Side-chain swaps in a minibinder against a nucleotidyltransferase

The target was a nucleotidyltransferase from the PVC group, or possibly one domain of it: MRSDSISYIFDVAGNQLPHAGVDFLMIGGHAVNYYGFSRATIDVDFIVAAEDMGTVRTVMKEAGFSNISQSENVVFFNKPGTPVRVDFLQVDADTIRALLSDAHAVEYGGSTIKVPSLNDLISMKLFALKNGTAERWEKDFPDIAHLAAENNLDPEQDLKPLCERFADEGIYSKLAARIKELDHD

The starting design was a 70-residue minibinder: ERASLEEIFDEYQRIFSERKNSFGLRVLRQFFDRVANGRLTEDRLESLAKAIEDASPKELVFLLYFLFIR

Predicted structure:
């Protein structure tokens, strides 16, 4: 069951933020779910322009969320009484514009939310896999492999260039082998 | 010979300031904060600082995703 809290977050994000003139994208586990790999995720993760963050705070506060921590690059919210954390990564305007140019509009319970292109989503995870700890190998590695298999990406044509840019040959070889296993299950 | 943490930060701060890359500077500052708090080694910082210097706008987001999204 998708919790009432997550449905409410999608309603706020899909209606209140655009009404207030805020462009945003959804990333993380819910973007993975859109591309066909259903797995449990607790957080709801967004990208916004830093210049819009004041408006985002107002919208989220009026919707019943509390700001639980922040930095120059991220603001975390929570709705009291729920386990759900809502994350806003703050980027510059040119960056969100670049991500939005290839984004896909997705319907979530009657609300429209944009997610990054599959290539951008995979690239984020490749970078985290390359630079992260063993925990990334338990999470981002299977995400990438399943996303590639579910969306019929050709490892050589579609994945290898991303690995050359954001990861390495060793990561590519392991992903290609895993994708082949998933295709033959 | 290894530069001190402060020398590395000052060098990259100058580079990003000269390029007027305020977003890249914010991302770099986050990495320096992690080293100061013992959450990232100095060796890791140098390699990531180099990656940030060469990063496109989208690549800076990948660094933020790495840092904050679980």
């Amino acid at each position: 069951m998708r919790s009432d809290s997550i449905s409410y977050i999608f309603d706020v994000a899909g209606n209140q933020l655009p009404h207030a003139g805020v462009d945003f994208l959804m990333i993380g586990g819910h973007a993975v779910n859109y591309y066909g790999f259903s797995r449990a995720t607790i957080d709801v993760d967004f990208i916004v322009a830093a210049e819009d963050m004041g408006t985002v705070r107002t919208v989220m506060k009026e919707a019943g969320f509390s700001n639980i921590s922040q930095s120059e690059n991220v603001v975390f919210f929570n709705k009291p009484g729920t386990p759900v954390r809502v994350d806003f990564l703050q980027v510059d305007a040119d960056t969100i514009r670049a991500l939005l140019s290839d984004a896909h509009a997705v319907e979530y319970g009657g609300s429209t939310i944009k997610v990054p292109s599959l290539n951008d989503l995979i690239s984020m995870k490749l970078f985290a896999l390359k630079n992260g700890t063993a925990e990334r190998w338990e999470k981002d590695f299977p995400d990438i492999a399943h996303l590639a298999a579910e969306n019929n990406l050709d490892p050589e044509q579609d994945l290898k260039p991303l690995c050359e840019r954001f990861a390495d040959e060793g990561i590519y070889s392991k992903l290609a082998a895993r994708i082949k296993e998933l295709d033959h299950d | 010979e290894r530069a001190s943490l402060e020398e590395i930060f000052d060098e990259y701060q100058r580079i990003f300031s000269e390029r007027k890359n305020s977003f890249g500077l914010r991302v770099l500052r986050q990495f320096f904060d992690r080293v100061a708090n013992g959450r990232l080694t100095e060796d890791r910082l140098e390699s990531l600082a180099k990656a940030i210097e060469d990063a496109s706008p989208k690549e800076l987001v990948f660094l933020l995703y790495f840092l904050f999204i679980r």

The binder's fourth helix lay along target residues that included Leu99, Met124 and Phe127, and its tail reached the strands carrying Asp45, Asp87 and Leu89. Its second helix met the target near Glu72 and Asp92. All structures and binding effects described here came from calculation, not experiment.

The first step was Val61Ala, in the fourth helix, where valine had packed against the target's Leu99. The swap amounted to a predicted upgrade in binding and gave the new working design. Alanine only grazed Leu99 and its neighbors, but binder Pro57, Phe62 and Phe68 gained contacts. The smaller side chain may have let the helix settle more comfortably.

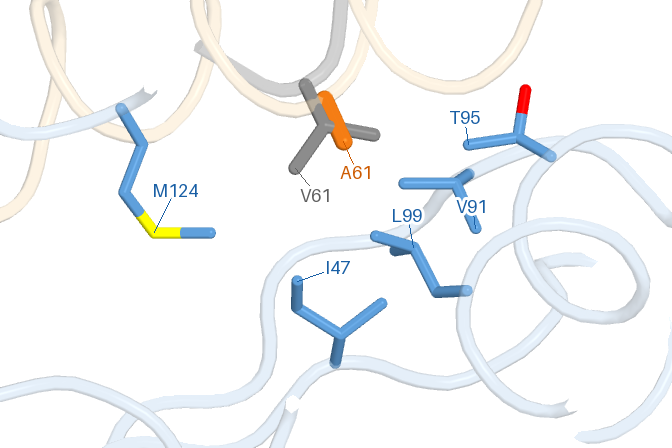
Val61Ala, with the old side chain in gray, the new one in orange, and target residues Ile47, Val91, Thr95, Leu99 and Met124 in blue. Each close-up shows one of several predicted models, with close polar atoms joined by dashes; some don't hold up in repeat predictions, and the text doesn't count them.

Next came Phe23Leu and Ser56Pro. The second-helix phenylalanine had rested on target Val91, Asp92 and Thr95, while the loop serine had no steady contact. Against the working design, this variant won on predicted affinity, and both swaps were kept. Leu23 retained the packing and added a backbone hydrogen bond to Asp92, which also formed a salt bridge with binder Arg26. Pro56 brushed target Arg165. A closer fit at Asp92 or a stiffer loop could have been responsible.

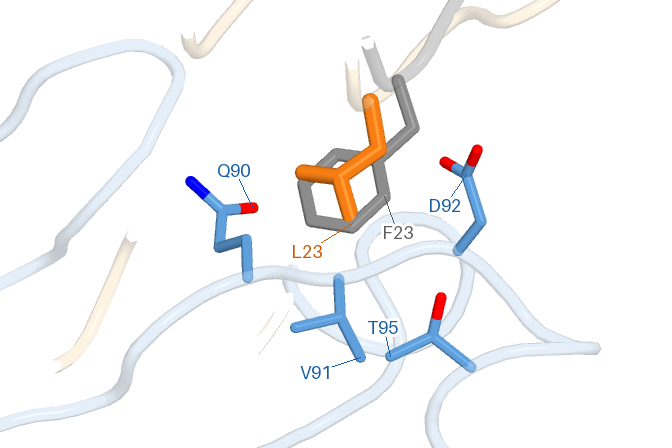
Phe23Leu beside target Gln90, Val91, Asp92 and Thr95.

The third step combined Ala51Ser, Phe68Lys and Ile69Asn. Ala51 had skimmed target Phe127, Phe68 had packed on Asn73, Val74 and Leu89, and Ile69 had packed on Asp45 and Leu89 while its backbone bonded to Arg136. The set was a heavy loser for predicted binding and was dropped. Ser51 made no lasting contact, Asn69 hardly reached Arg136, and Lys68 formed salt bridges with Asp45 and Asp87 but lay near the like-charged Arg85. Lost hydrophobic cover on Leu89 was one possible cause.

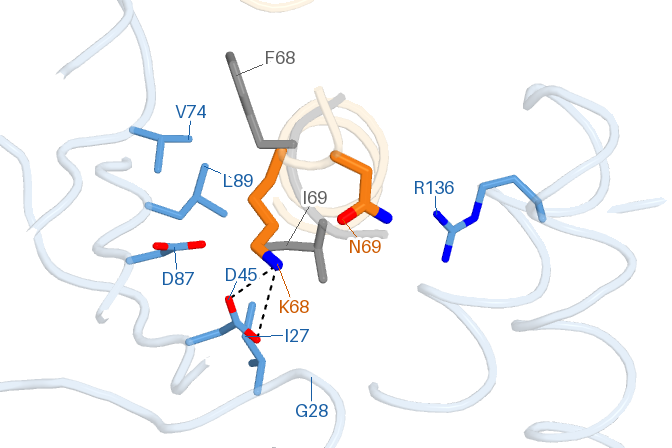
Phe68Lys and Ile69Asn among target Asp45, Val74, Asp87, Leu89 and Arg136.

Glu46Ala and Leu63Phe followed. Glu46, in the third helix, had no stable target contact, and Leu63 had packed on target Phe127. The calculations read as a gain in affinity, and both swaps entered the working design. Ala46 stayed clear of the target, while Phe63 lay against Phe127, joined by binder Phe62. Aromatic packing offered a plausible explanation, although neither swap was tested alone.

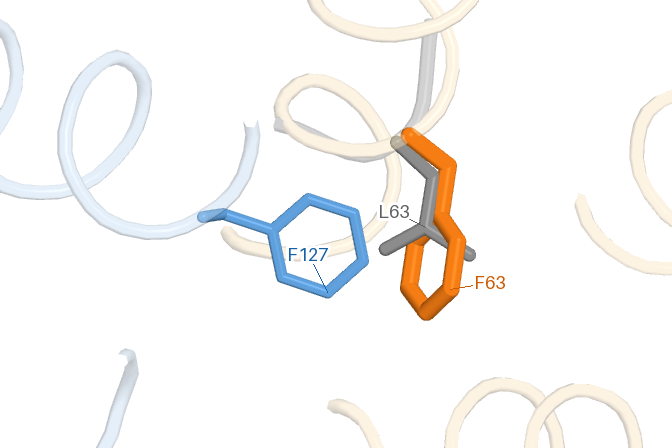
Leu63Phe next to target Phe127.

The fifth step made Ser22Asn, Glu59Phe and Tyr65His. Ser22 had grazed target Asp92, and Glu59 had paired with Arg165 and touched Phe166. Tyr65 had packed on Met124, Lys125 and Ala128, hydrogen bonding to Lys125 and Asp140. In the model, the combination seemed to hurt binding badly, and it was discarded. The binder shifted, with Asn22 free of the target, Phe59 on Ser123, Met124 and Phe166, and His65 over at Ile27 and Asp45. These contacts apparently did not replace the lost salt bridge and tyrosine anchor.

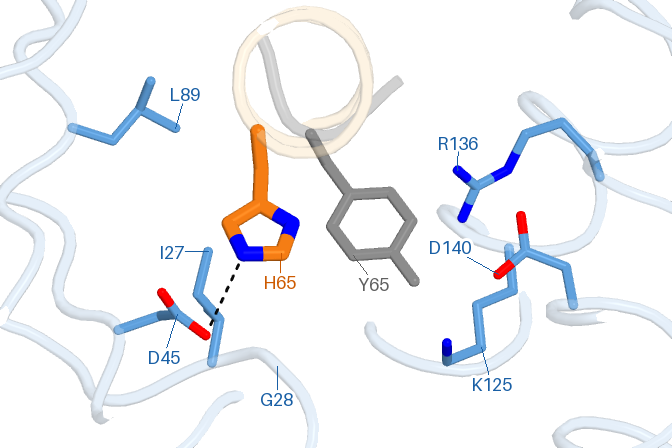
Tyr65His with target Ile27, Asp45, Lys125, Arg136 and Asp140.

Phe68Lys was then made alone, replacing the ring that lay on target Asn73, Val74 and Leu89. In this binder, it sharply reduced predicted binding and was not kept. Lysine again paired with Asp45 and Asp87 near Arg85, and it still touched Val74 and Leu89. The cost of stripping water from a charge, with another positive charge nearby, probably outweighed the new salt bridges.

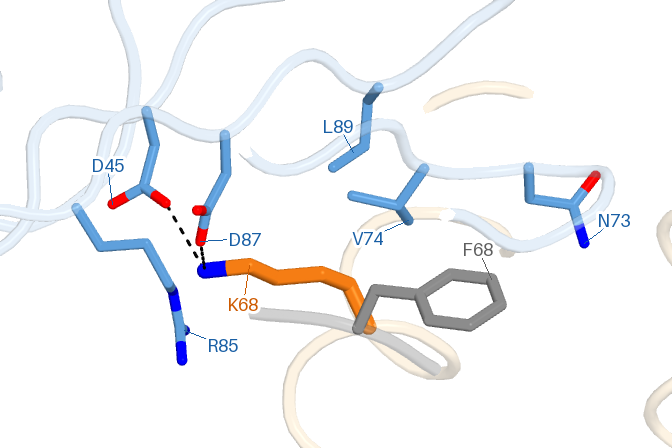
Phe68Lys among target Asp45, Val74, Arg85, Asp87 and Leu89.

The seventh step joined Tyr65Asp, Phe66Tyr and Arg70Lys. Tyr65 had spanned target Met124, Lys125, Ala128 and Asp140. Phe66 had packed on Phe127, Ala128, Asn131 and Gly132, with a backbone bond to Arg136, and Arg70 had sat near the like-charged Lys139. The result was a steep downgrade in computed binding, and the working design stood. Lys70 paired with Asp45, but Asp65 lost steady contact and Tyr66 merely brushed Arg136. Losing both aromatic anchors was the likeliest cause.

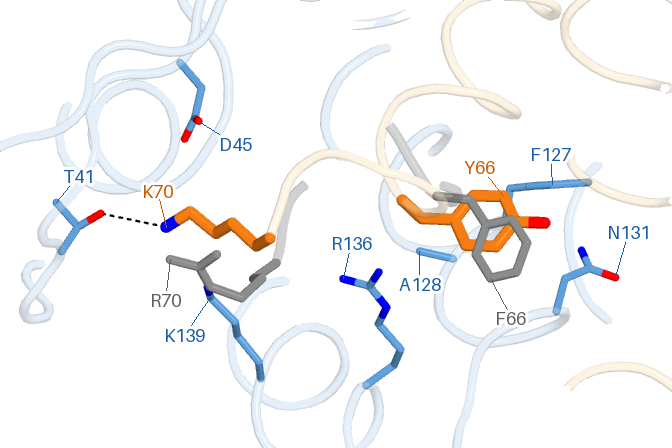
Phe66Tyr and Arg70Lys with target Asp45, Phe127, Asn131, Arg136 and Lys139.

Phe68Lys and Ile69Asn were next paired, replacing two side chains that shared the target's Leu89. Against the working design, the variant lost on predicted affinity and was set aside. Lys68 made the same salt bridges, while Asn69 kept only the backbone bond to Arg136, suggesting again that polar groups suited this patch poorly. The contacts did not clearly explain why the loss was milder than with Phe68Lys alone.

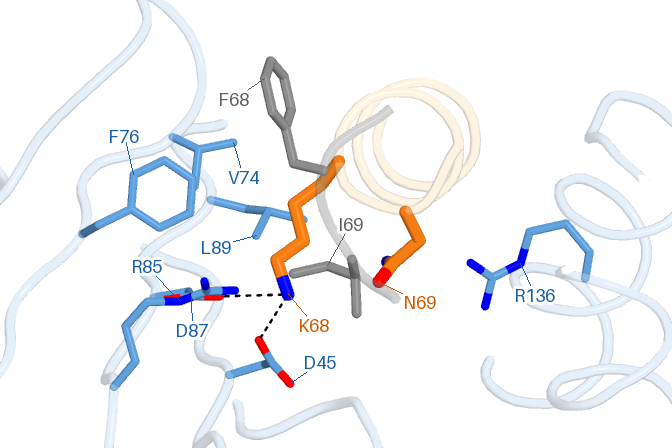
Phe68Lys and Ile69Asn near target Asp45, Arg85, Asp87, Leu89 and Arg136.

The ninth step, Leu40Ile, changed a loop residue with no steady hold on the target. It was a major loser for modelled binding and was rejected. Isoleucine did not engage the target either, yet binder Leu23 and Arg26 lost their bonds to Asp92, and Phe62 left Phe127. Branching nearer the backbone may have disturbed the binder's own packing, though the contacts could not establish this.

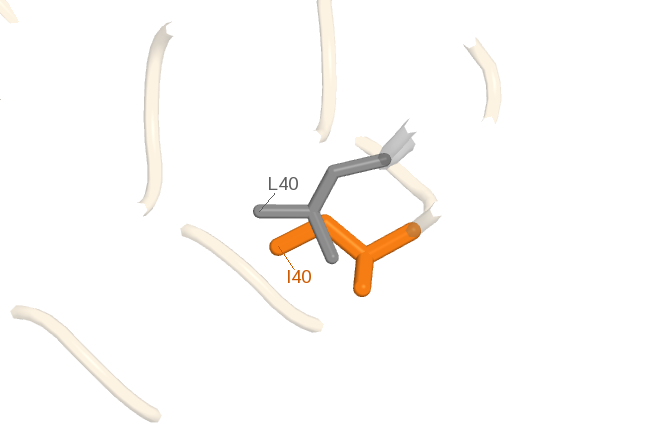
Leu40Ile, with no target residue close enough to be drawn.

Ile69Asn was then tested alone, at the tail position that packed on target Asp45 and Leu89 and bonded through its backbone to Arg136. The prediction was a large loss in affinity, so isoleucine stayed. Asparagine only skimmed Asp45, Arg136 and Lys139. A nonpolar side chain was probably needed to seat the tail against the strands.

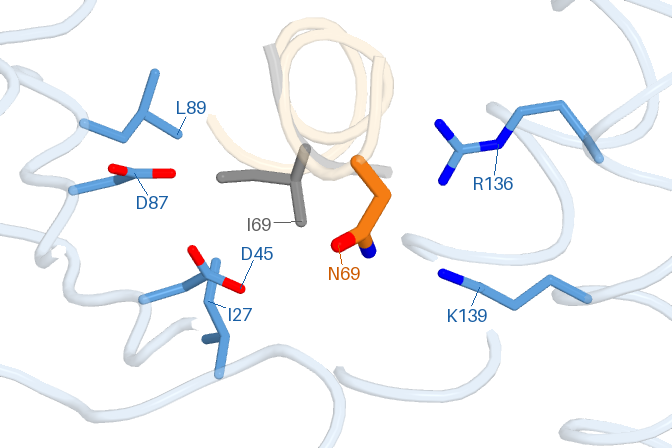
Ile69Asn among target Asp45, Leu89, Arg136 and Lys139.

The eleventh step paired Arg44Gln with Ile69Asn. Arg44, in the third helix, had hydrogen bonded to target Asn131, and Ile69 had rested on Asp45 and Leu89. The pair appeared to hurt predicted binding severely and was not retained. Gln44 only grazed Asn131, and Asn69 had no steady contact. Since Ile69Asn alone had fared similarly, the result said little about Arg44Gln.

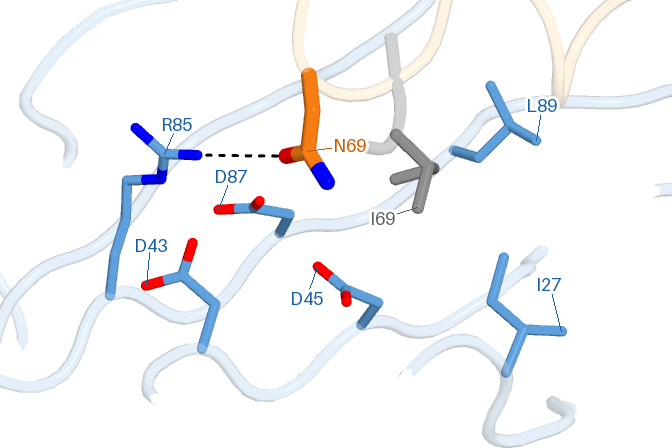
Ile69Asn with target Asp43, Asp45, Asp87 and Leu89.

Ser22Asn and Arg26Tyr came next, in the second helix. Ser22 had brushed target Asp92, while Arg26 had hydrogen bonded to Asn73 and the backbones of Glu72 and Gln90, and formed a salt bridge with Asp92. In this binder, the swaps greatly reduced computed binding and were dropped. Asn22 made no steady contact, Tyr26 simply packed on Glu72 and Asn73, and binder Arg29 lost its salt bridge to Glu72. An uncharged ring presumably could not reproduce arginine's polar network.

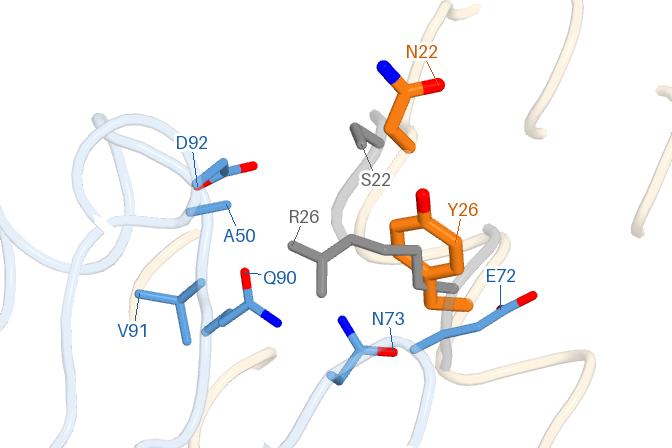
Arg26Tyr and Ser22Asn beside target Glu72, Asn73, Gln90 and Asp92.

The thirteenth step, Arg26Glu with Arg29Ile, replaced the center of that network and the neighboring arginine paired with target Glu72. This was a severe downgrade in predicted binding, and neither swap was kept. The binder could not be placed reliably, so new contacts were unknown. Removing both positive charges and adding a negative one near Glu72 and Asp92 probably turned attraction into repulsion.

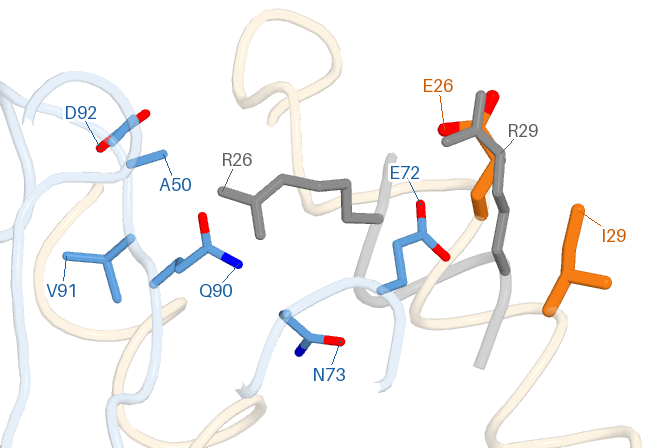
Arg26Glu and Arg29Ile with target Glu72, Asn73, Gln90 and Asp92.

Ala3Glu, Leu25Lys and Arg44Gln were then made together. Ala3, near the N-terminus, and Leu25, in the second helix, had no regular target contact, whereas Arg44 had bonded to target Asn131. The variant beat the working design on predicted affinity and replaced it. Glu3 and Lys25 stayed off the target, and Gln44 hardly touched Asn131. Binder Leu23 left Asp92, but Asn21 now packed there and hydrogen bonded to Asp94. The benefit may have come from this local rearrangement, though no single swap could be credited.

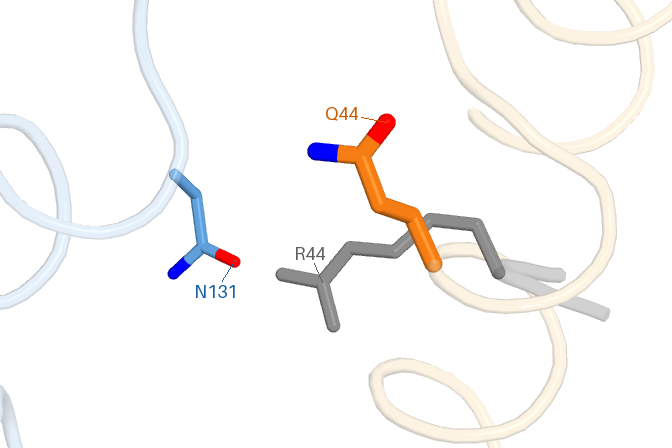
Arg44Gln beside target Asn131.

The following step, Ile69Val, shortened the side chain lying on target Asp45 and Leu89. It was about neutral for predicted binding, and the working design kept isoleucine. Valine lost Leu89 but held the Asp45 packing and the backbone bond to Arg136. Given the asparagine results, nonpolar, branched character seemed to matter more here than reaching Leu89.

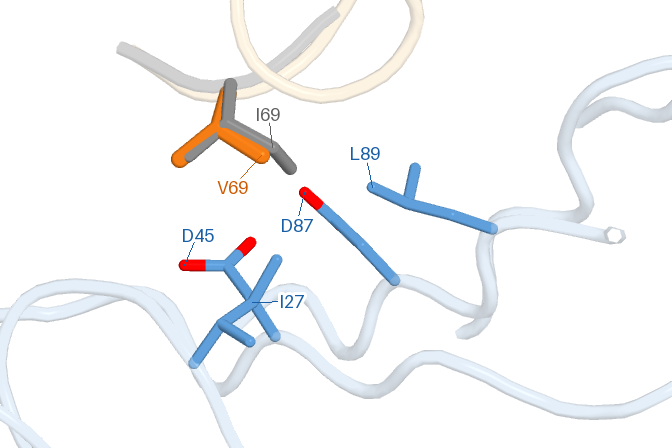
Ile69Val among target Ile27, Asp45, Asp87 and Leu89.

The best design carried Ala3Glu, Phe23Leu, Leu25Lys, Arg44Gln, Glu46Ala, Ser56Pro, Val61Ala and Leu63Phe. It had a confidently modelled interface and far stronger predicted binding than the start: ERESLEEIFDEYQRIFSERKNSLGKRVLRQFFDRVANGRLTEDQLASLAKAIEDAPPKELAFFLYFLFIR

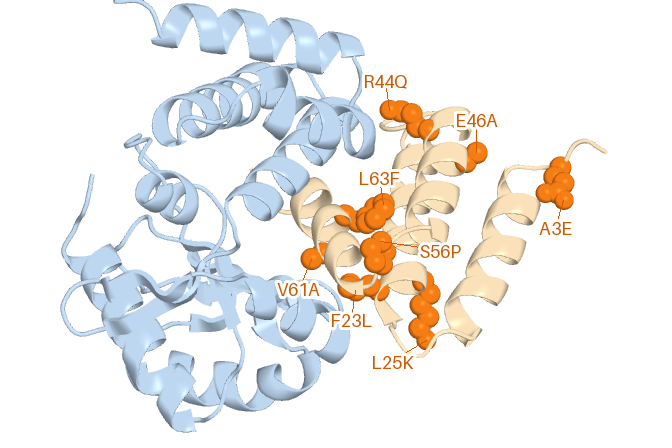
The final complex, with the target in pale blue, the binder in pale orange, and side chains that differ from the start as orange spheres.

Overall, the predictions favored an aromatic face on the binder's fourth helix. Phe62, Phe63 and Phe66 gathered around target Phe127, Tyr65 combined packing with hydrogen bonds to Lys125 and Asp140, and Phe68 covered Val74 and Leu89. A small residue was preferred at binder position 61, and isoleucine or valine at 69. Charged binder residues flanked this face: Arg26 and Arg29 at target Asp92 and Glu72, Lys58 at Asp102 and Asp120, and Glu59 at Arg165. Support for these came from modelled contacts and combined swaps, and Lys58 was never varied. The predictions argued against lysine at binder position 68 despite the nearby aspartates, asparagine at 69, and isoleucine at 40, away from the interface. Combinations that replaced Tyr65 or Arg26 were also consistently disfavored.